Biochemist: The target is a YokE-like PH domain-containing protein from a Chloroflexota bacterium, possibly just one domain of it.

Its sequence is: MSNFTKKQLGKWELIYDELIFGIKLPLKESNSWFLGDKHGIIAIFNEDEILYVLGTENIGKTINNIIKGINVGDFRKMLAIVEFNLSGNNIESKILKGTLATKIDKKISTFSFSISQAPKQHLKRLSEAFNVVSDSTYGGPTVKSNISIDSLPS

The starting minibinder, 63 residues long, is: MYSKEFMREQFKKMSLEELRFALKAAKIQKDQEPGKDIEERKDILEMLIEAGLPIEEIEEKFK

Folding the sequences together gives this model.
């Protein structure tokens, strides 16, 4: 386990708690229409397992894109690497079409999410810290130590 | 773009837990808009109350 702990978040620990231990909803369109277009942090879960934390400038659009499999972000790439053993170049093109994309979308449809507010200028750094503190399955230190650096999203 | 009729119908279908999540989303939206007066988001908060969210929870969230 990483030595970086929850206490080292300082004042950001409240946002972390709201995000990780707050209410989660299934990743479905019925749960995306009320989210709005403001910035914040999203956490993605498989039941009690924290999979990934990401910052966004548009919560509603990002959740909708994740549900629909439209945009290729780091979450989708890491899921493909971890769960479907993808490697090498052009992962992005491989995960957007065909039977693999359908399998990825089906797996994502079983996940849930939570949201929290965070300052716009800190979205990336906080989401990175939250992945480390939680050692998330797709974003934490354990998974990053286990895959080739050439396979990691840039 | 959602009509008030659509929003009322959707909120009425939601569980208390889902309404609490929607309240959190409304708070995030309100905190990032010009003018922090909750009167400007009165229609969304009223729809949540109509759907069953206790007004005490709204008051605590916006405290």

Where does it sit?

Structural biologist: Its second helix lies across target loop residues I23 to L25 and F34 to H39, and the strand from F113 to Q117. Its first helix meets target W33. All structures and outcomes here are computed predictions, not measurements. Each candidate is compared with the template, the best design so far.

Biochemist: Binder loop residue E33 rests against target K38, while I44 in helix 3 has no steady target contact. With E33D+I44M, would the complex be more or less stable?

Structural biologist: More stable, by prediction, so this becomes the template. D33 forms a salt bridge with target K38, M44 grazes target F34, and binder D31 and Q32 gain hydrogen bonds to target Q117. These polar links may outweigh binder K36 nearing the like-charged target K38, though neither edit is isolated.

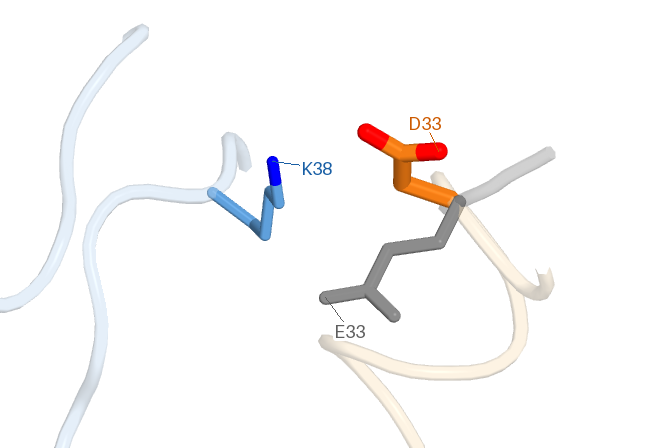
Binder edit E33D beside target K38, with the old side chain gray, the new one orange and target residues blue. The close-ups each come from a single predicted structure, whose polar contacts are dashed; some don't hold up in repeat predictions, and the text doesn't count them.

Biochemist: F11 in binder helix 1 lies against target W33. How would you describe the impact of F11E?

Structural biologist: Strongly negative, the model predicts. E11 still reaches the tryptophan, but both hydrogen bonds to target Q117 disappear. A carboxylate is probably a poor partner for that aromatic ring.

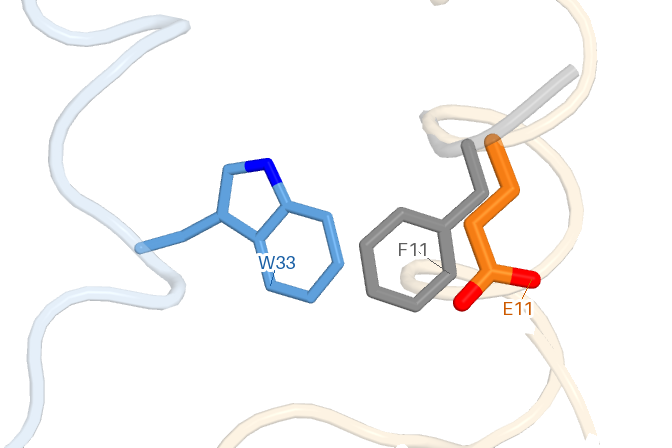
Binder edit F11E beside target W33.

Biochemist: In helix 2, Q29 hydrogen-bonds to the target's F34 backbone and touches its G36 and K38; D31 bonds to target Q117. Would you keep Q29F+D31E or drop it?

Structural biologist: Drop it; predicted binding suffers badly. F29 retains only target K38, and E31 hardly reaches target Q117. Phenylalanine's side chain cannot replace the amide's hydrogen bond, which may be part of the cost.

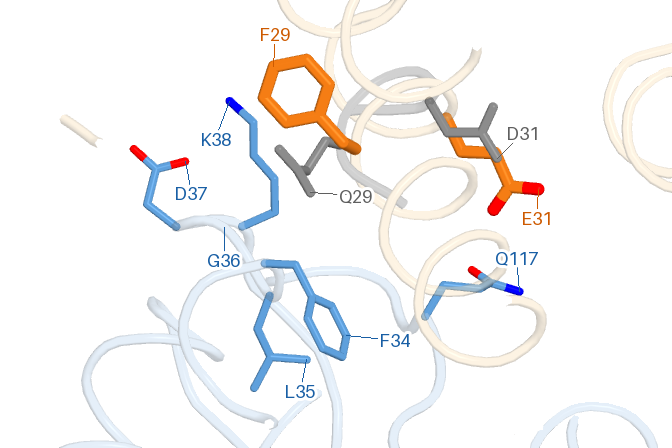
Binder edits Q29F+D31E with target F34, G36, K38 and Q117.

Biochemist: Binder Q32 touches target K38 and hydrogen-bonds to target H39 and Q117. Would changing both glutamines, with Q29I+Q32E, hurt the binder's grip?

Structural biologist: Yes, it is expected to weaken greatly. No reliable pose emerges, so I can only suspect that the pair's hydrogen bonds are missed.

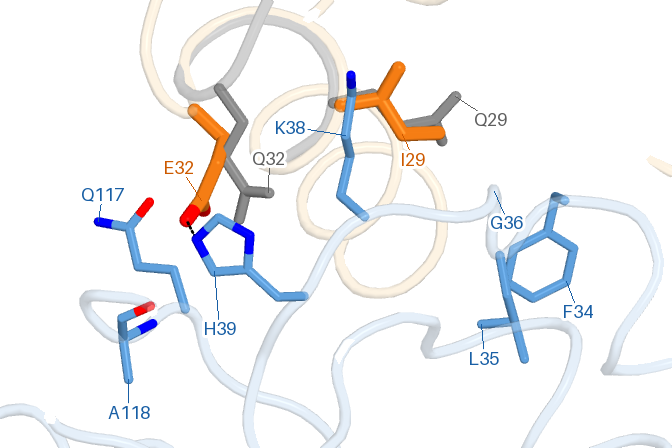
Binder edits Q29I+Q32E with target F34, K38, H39 and Q117.

Biochemist: Q29 holds the target backbone, and D33 pairs with target K38. Were the binder to carry Q29D+D33Y, how would it fare?

Structural biologist: Likely far worse than the template. D29 takes over the salt bridge but loses the backbone bond, while Y33 leans on target K38. Charge pairing alone apparently cannot replace the original arrangement.

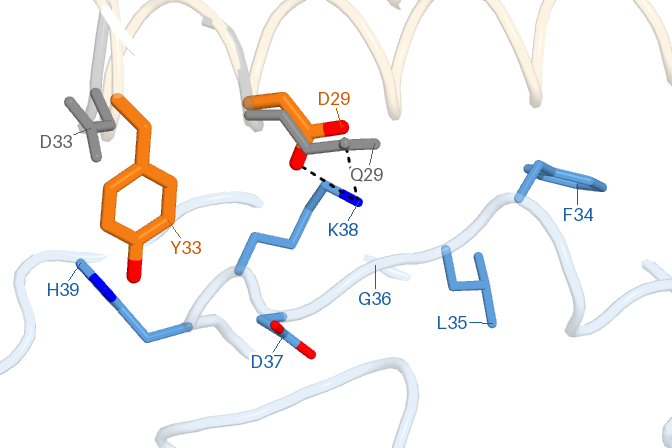
Binder edits Q29D+D33Y with target F34, G36 and K38.

Biochemist: Binder E18, early in helix 2, touches target L25. Would E18D make the complex more or less stable?

Structural biologist: About equally stable in the model, so the template stays. D18 still touches target L25, suggesting that this contact doesn't need the extra length.

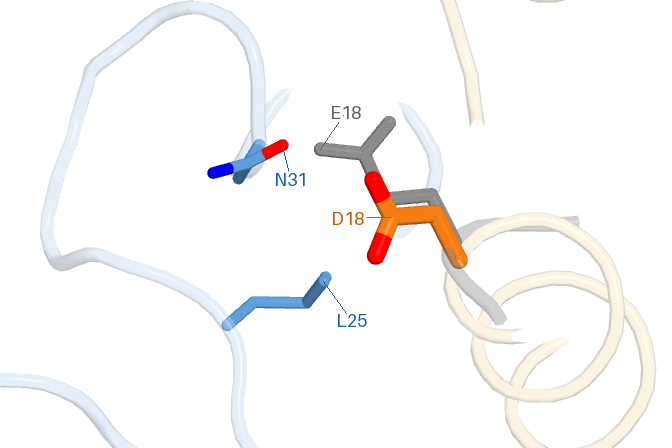
Binder edit E18D with target L25 and N31.

Biochemist: Binder I28 nestles against target I59, I115 and Q117, beside Q29 and its backbone bond. What impact would I28V+Q29S have?

Structural biologist: A very negative one, most likely. V28 keeps only target Q117, and S29 only target K38. Both side chains seem too short to reach their other partners.

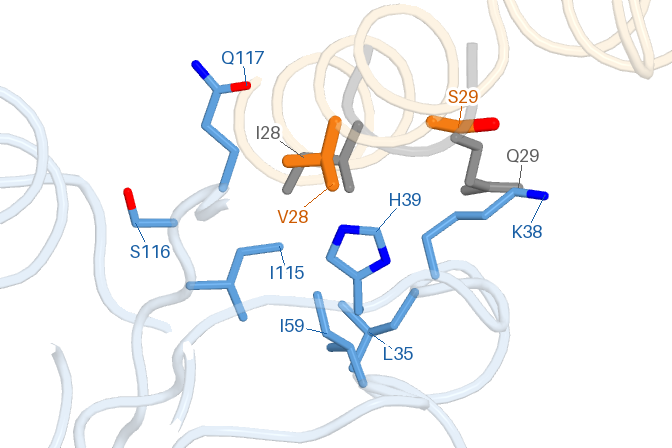
Binder edits I28V+Q29S with target K38, I59, I115 and Q117.

Biochemist: M7 in helix 1 contacts target W33; L48 in helix 3 has no lasting target contact. Keep or drop M7Q+L48I?

Structural biologist: Drop it; computed binding suffers. Q7 still meets the tryptophan and I48 stays off the interface, but hydrogen bonds to target F34 and Q117 vanish. Methionine may suit the ring better, or I48 may disturb the fold.

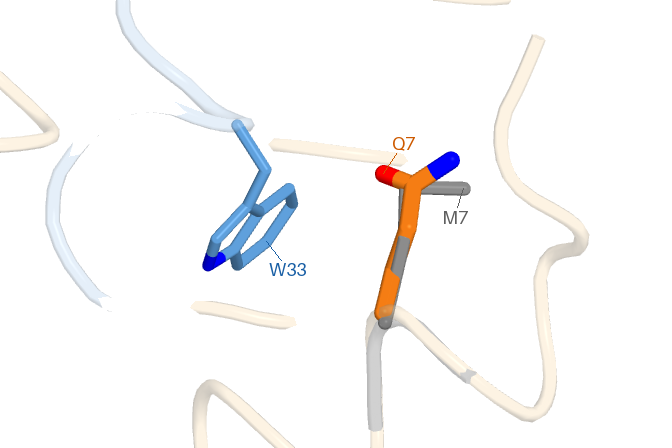
Binder edit M7Q beside target W33.

Biochemist: Binder F11 touches target W33, and D31 bonds to target Q117. Would F11W+D31R loosen the grip?

Structural biologist: Yes, predicted binding weakens. W11 reaches both target W33 and F34, but R31 merely touches target Q117, and both hydrogen bonds to it go. That loss may outweigh the added aromatic contact.

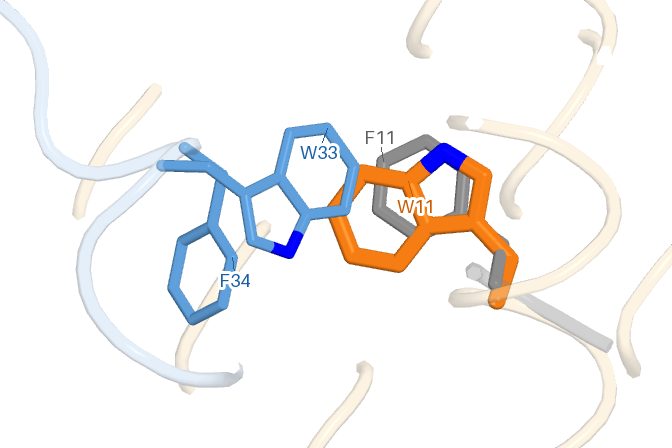
Binder edit F11W with target W33 and F34.

Biochemist: A25, midway along helix 2, sits against target L35, and M44 grazes target F34. How would A25G+M44L fare against the template?

Structural biologist: Likely far worse. G25 only brushes target K38, L44 has no steady target partner, and binder Q29 loses its backbone bond. Glycine could both remove packing and loosen the helix, though its share is uncertain.

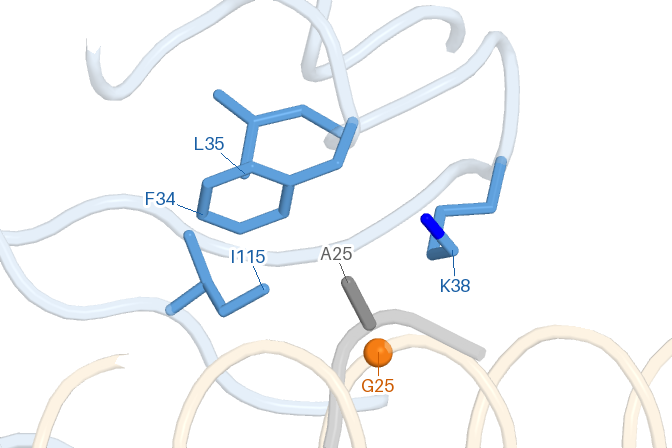
Binder edit A25G with target F34, L35, K38 and I115.

Biochemist: Binder E17 touches target I23, and A25 target L35. If E17Q+A25L went in, would stability rise or fall?

Structural biologist: The modelled complex is about equally stable, and the template stands. Q17 keeps its contact and the new leucine adds target I115, but binder F21 loses target L35 and binder I28 loses target I59. Gains and losses may cancel.

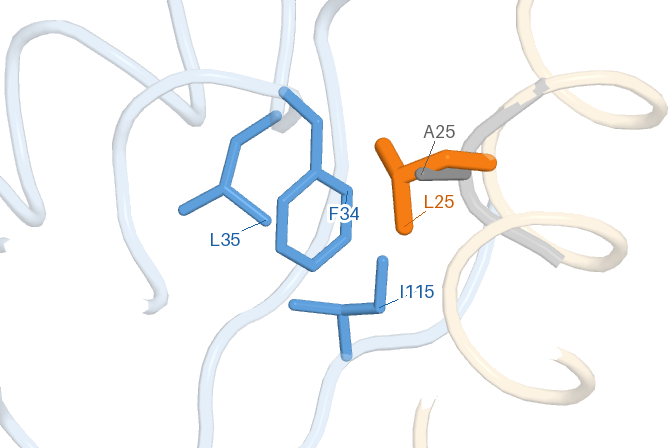
Binder edit A25L with target F34, L35 and I115.

Biochemist: Q10 in helix 1 meets target W33, and Q32 bonds to target H39 and Q117. How would you describe the effect of Q10E+Q32F?

Structural biologist: Sharply negative, by prediction. E10 keeps its contact, and F32 lies against target K38 and H39 without hydrogen bonds. Filling that space is probably not enough, though the new charge could also hurt.

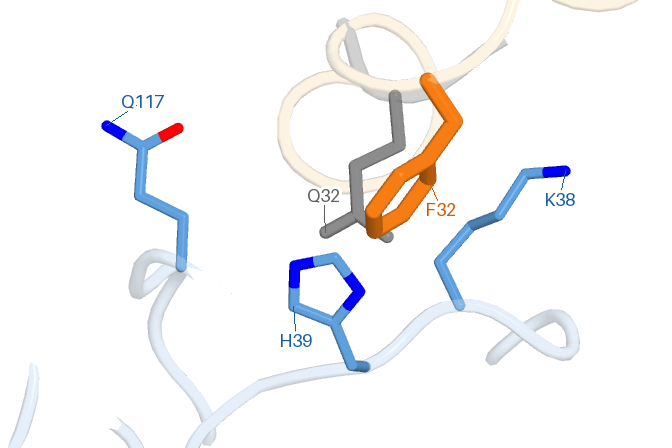
Binder edit Q32F with target K38, H39 and Q117.

Biochemist: A22 in helix 2 touches target F34. Would you keep A22V?

Structural biologist: Keep it; predicted binding improves, making this the template. V22 meets the same ring, although binder F21 loses target L35. Two extra methyl groups plausibly give a snugger hydrophobic fit.

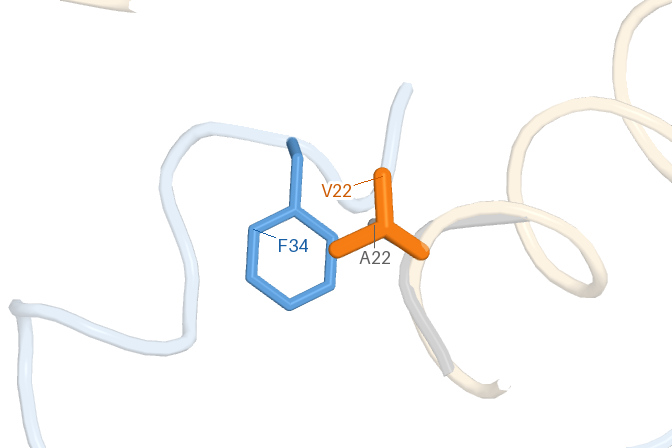
Binder edit A22V beside target F34.

Biochemist: Binder Y2, in the opening loop, touches target W33, and binder E18 touches target L25. Would Y2N+E18Q hurt the grip?

Structural biologist: No, binding is expected to hold steady, and the template is unchanged. N2 lets go of the target while Q18 keeps its contact, so the tyrosine and the charge both look dispensable.

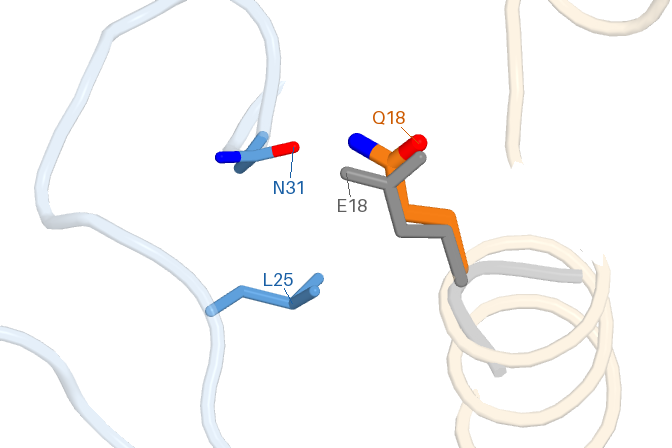
Binder edit E18Q with target L25 and N31.

Biochemist: Binder E17 lies by target I23, and Q32 bonds to target H39 and Q117. How would a candidate carrying E17K+Q32K fare?

Structural biologist: Likely much worse than the template. K17 gains a hydrogen bond to the backbone of target K24, but K32 loses all steady target contact. Repulsion from target K38 may contribute.

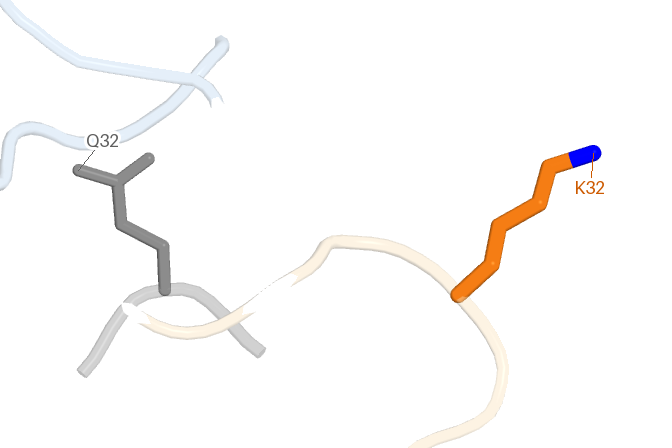
Binder edit Q32K, with the old binder laid onto the new pose and no target residue close enough to draw.

Biochemist: Binder E18 touches target L25, while E40 in helix 3 has no stable target contact. Would E18D+E40Y leave the complex more or less stable?

Structural biologist: More stable in the prediction, so both edits join the template. D18 keeps its contact and Y40 just skims target W33. E18D alone is neutral on the earlier template, which points toward the tyrosine, but so faint a contact explains little.

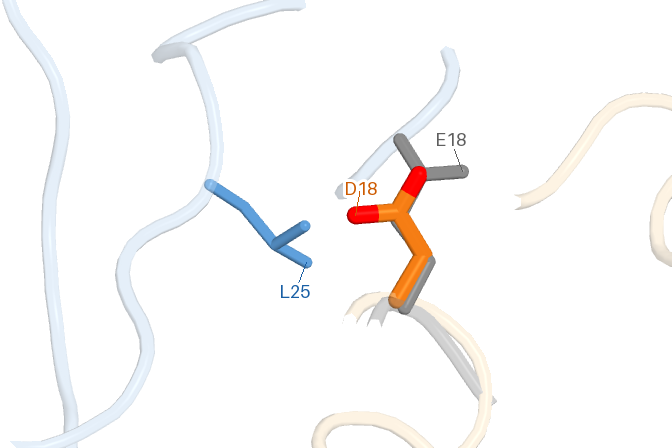
Binder edit E18D beside target L25.

Biochemist: E17, near the start of helix 2, now only brushes target I23. What is the impact of E17P?

Structural biologist: Negative, most likely. P17 does settle against target I23, so the contacts don't explain it; proline may strain the local backbone.

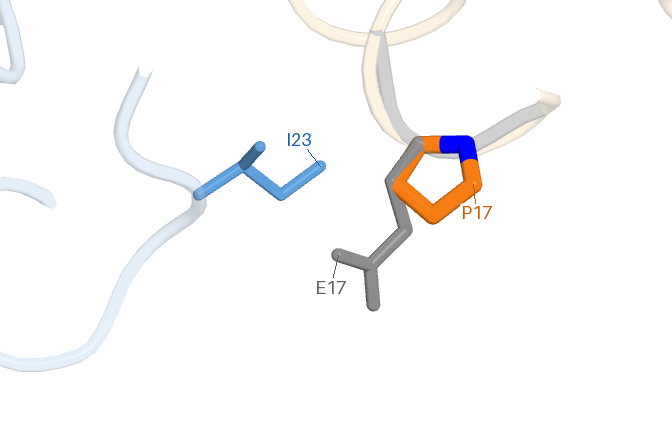
Binder edit E17P beside target I23.

Biochemist: Binder Q10 meets target W33, and F21 sits among target I23, K24, L25, F34 and F113 to I115. Keep or drop Q10K+F21Q?

Structural biologist: Drop it; predicted binding suffers severely, and the binder cannot be placed with confidence. A polar amide probably cannot replace the ring in that hydrophobic pocket, although Q10K may share the blame.

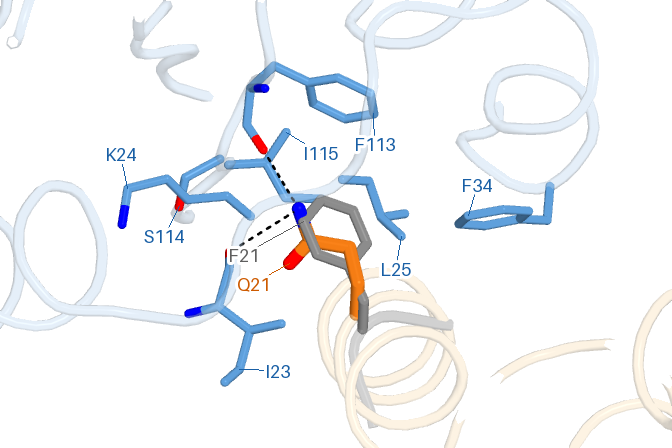
Binder edit F21Q with target I23, L25, F34, F113 and I115.

Biochemist: Which design comes out best overall?

Structural biologist: The one carrying E18D+A22V+E33D+E40Y+I44M. It is predicted to bind far better than the start, with a confidently modelled interface.

Its sequence is: MYSKEFMREQFKKMSLEDLRFVLKAAKIQKDQDPGKDIEYRKDMLEMLIEAGLPIEEIEEKFK

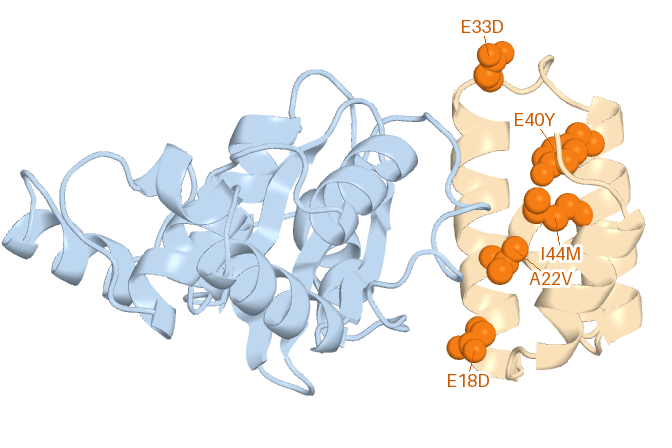
The whole final complex, target pale blue and binder pale orange, with side chains that differ from the start as orange spheres.

Biochemist: So what does this target want from a binder?

Structural biologist: The predictions favor a hydrophobic face on helix 2: F21 in the pocket between target loops and strand, V22 against target F34, alanine or leucine at 25, and I28 reaching target I59 and I115. In helix 1, they favor nonpolar M7 and F11 around target W33.

At the far end of helix 2 they favor specific polar partners: Q29 for the target's F34 backbone, D31 and Q32 for its Q117, Q32 also for its H39, and D33 for its K38. Binder positions 2 and 18 look tolerant.

They disfavor an acid at 11, proline at 17, a polar residue at 21, glycine at 25 and every replacement tried for Q29 or Q32. Only the first two come from single edits, so the others are less certain.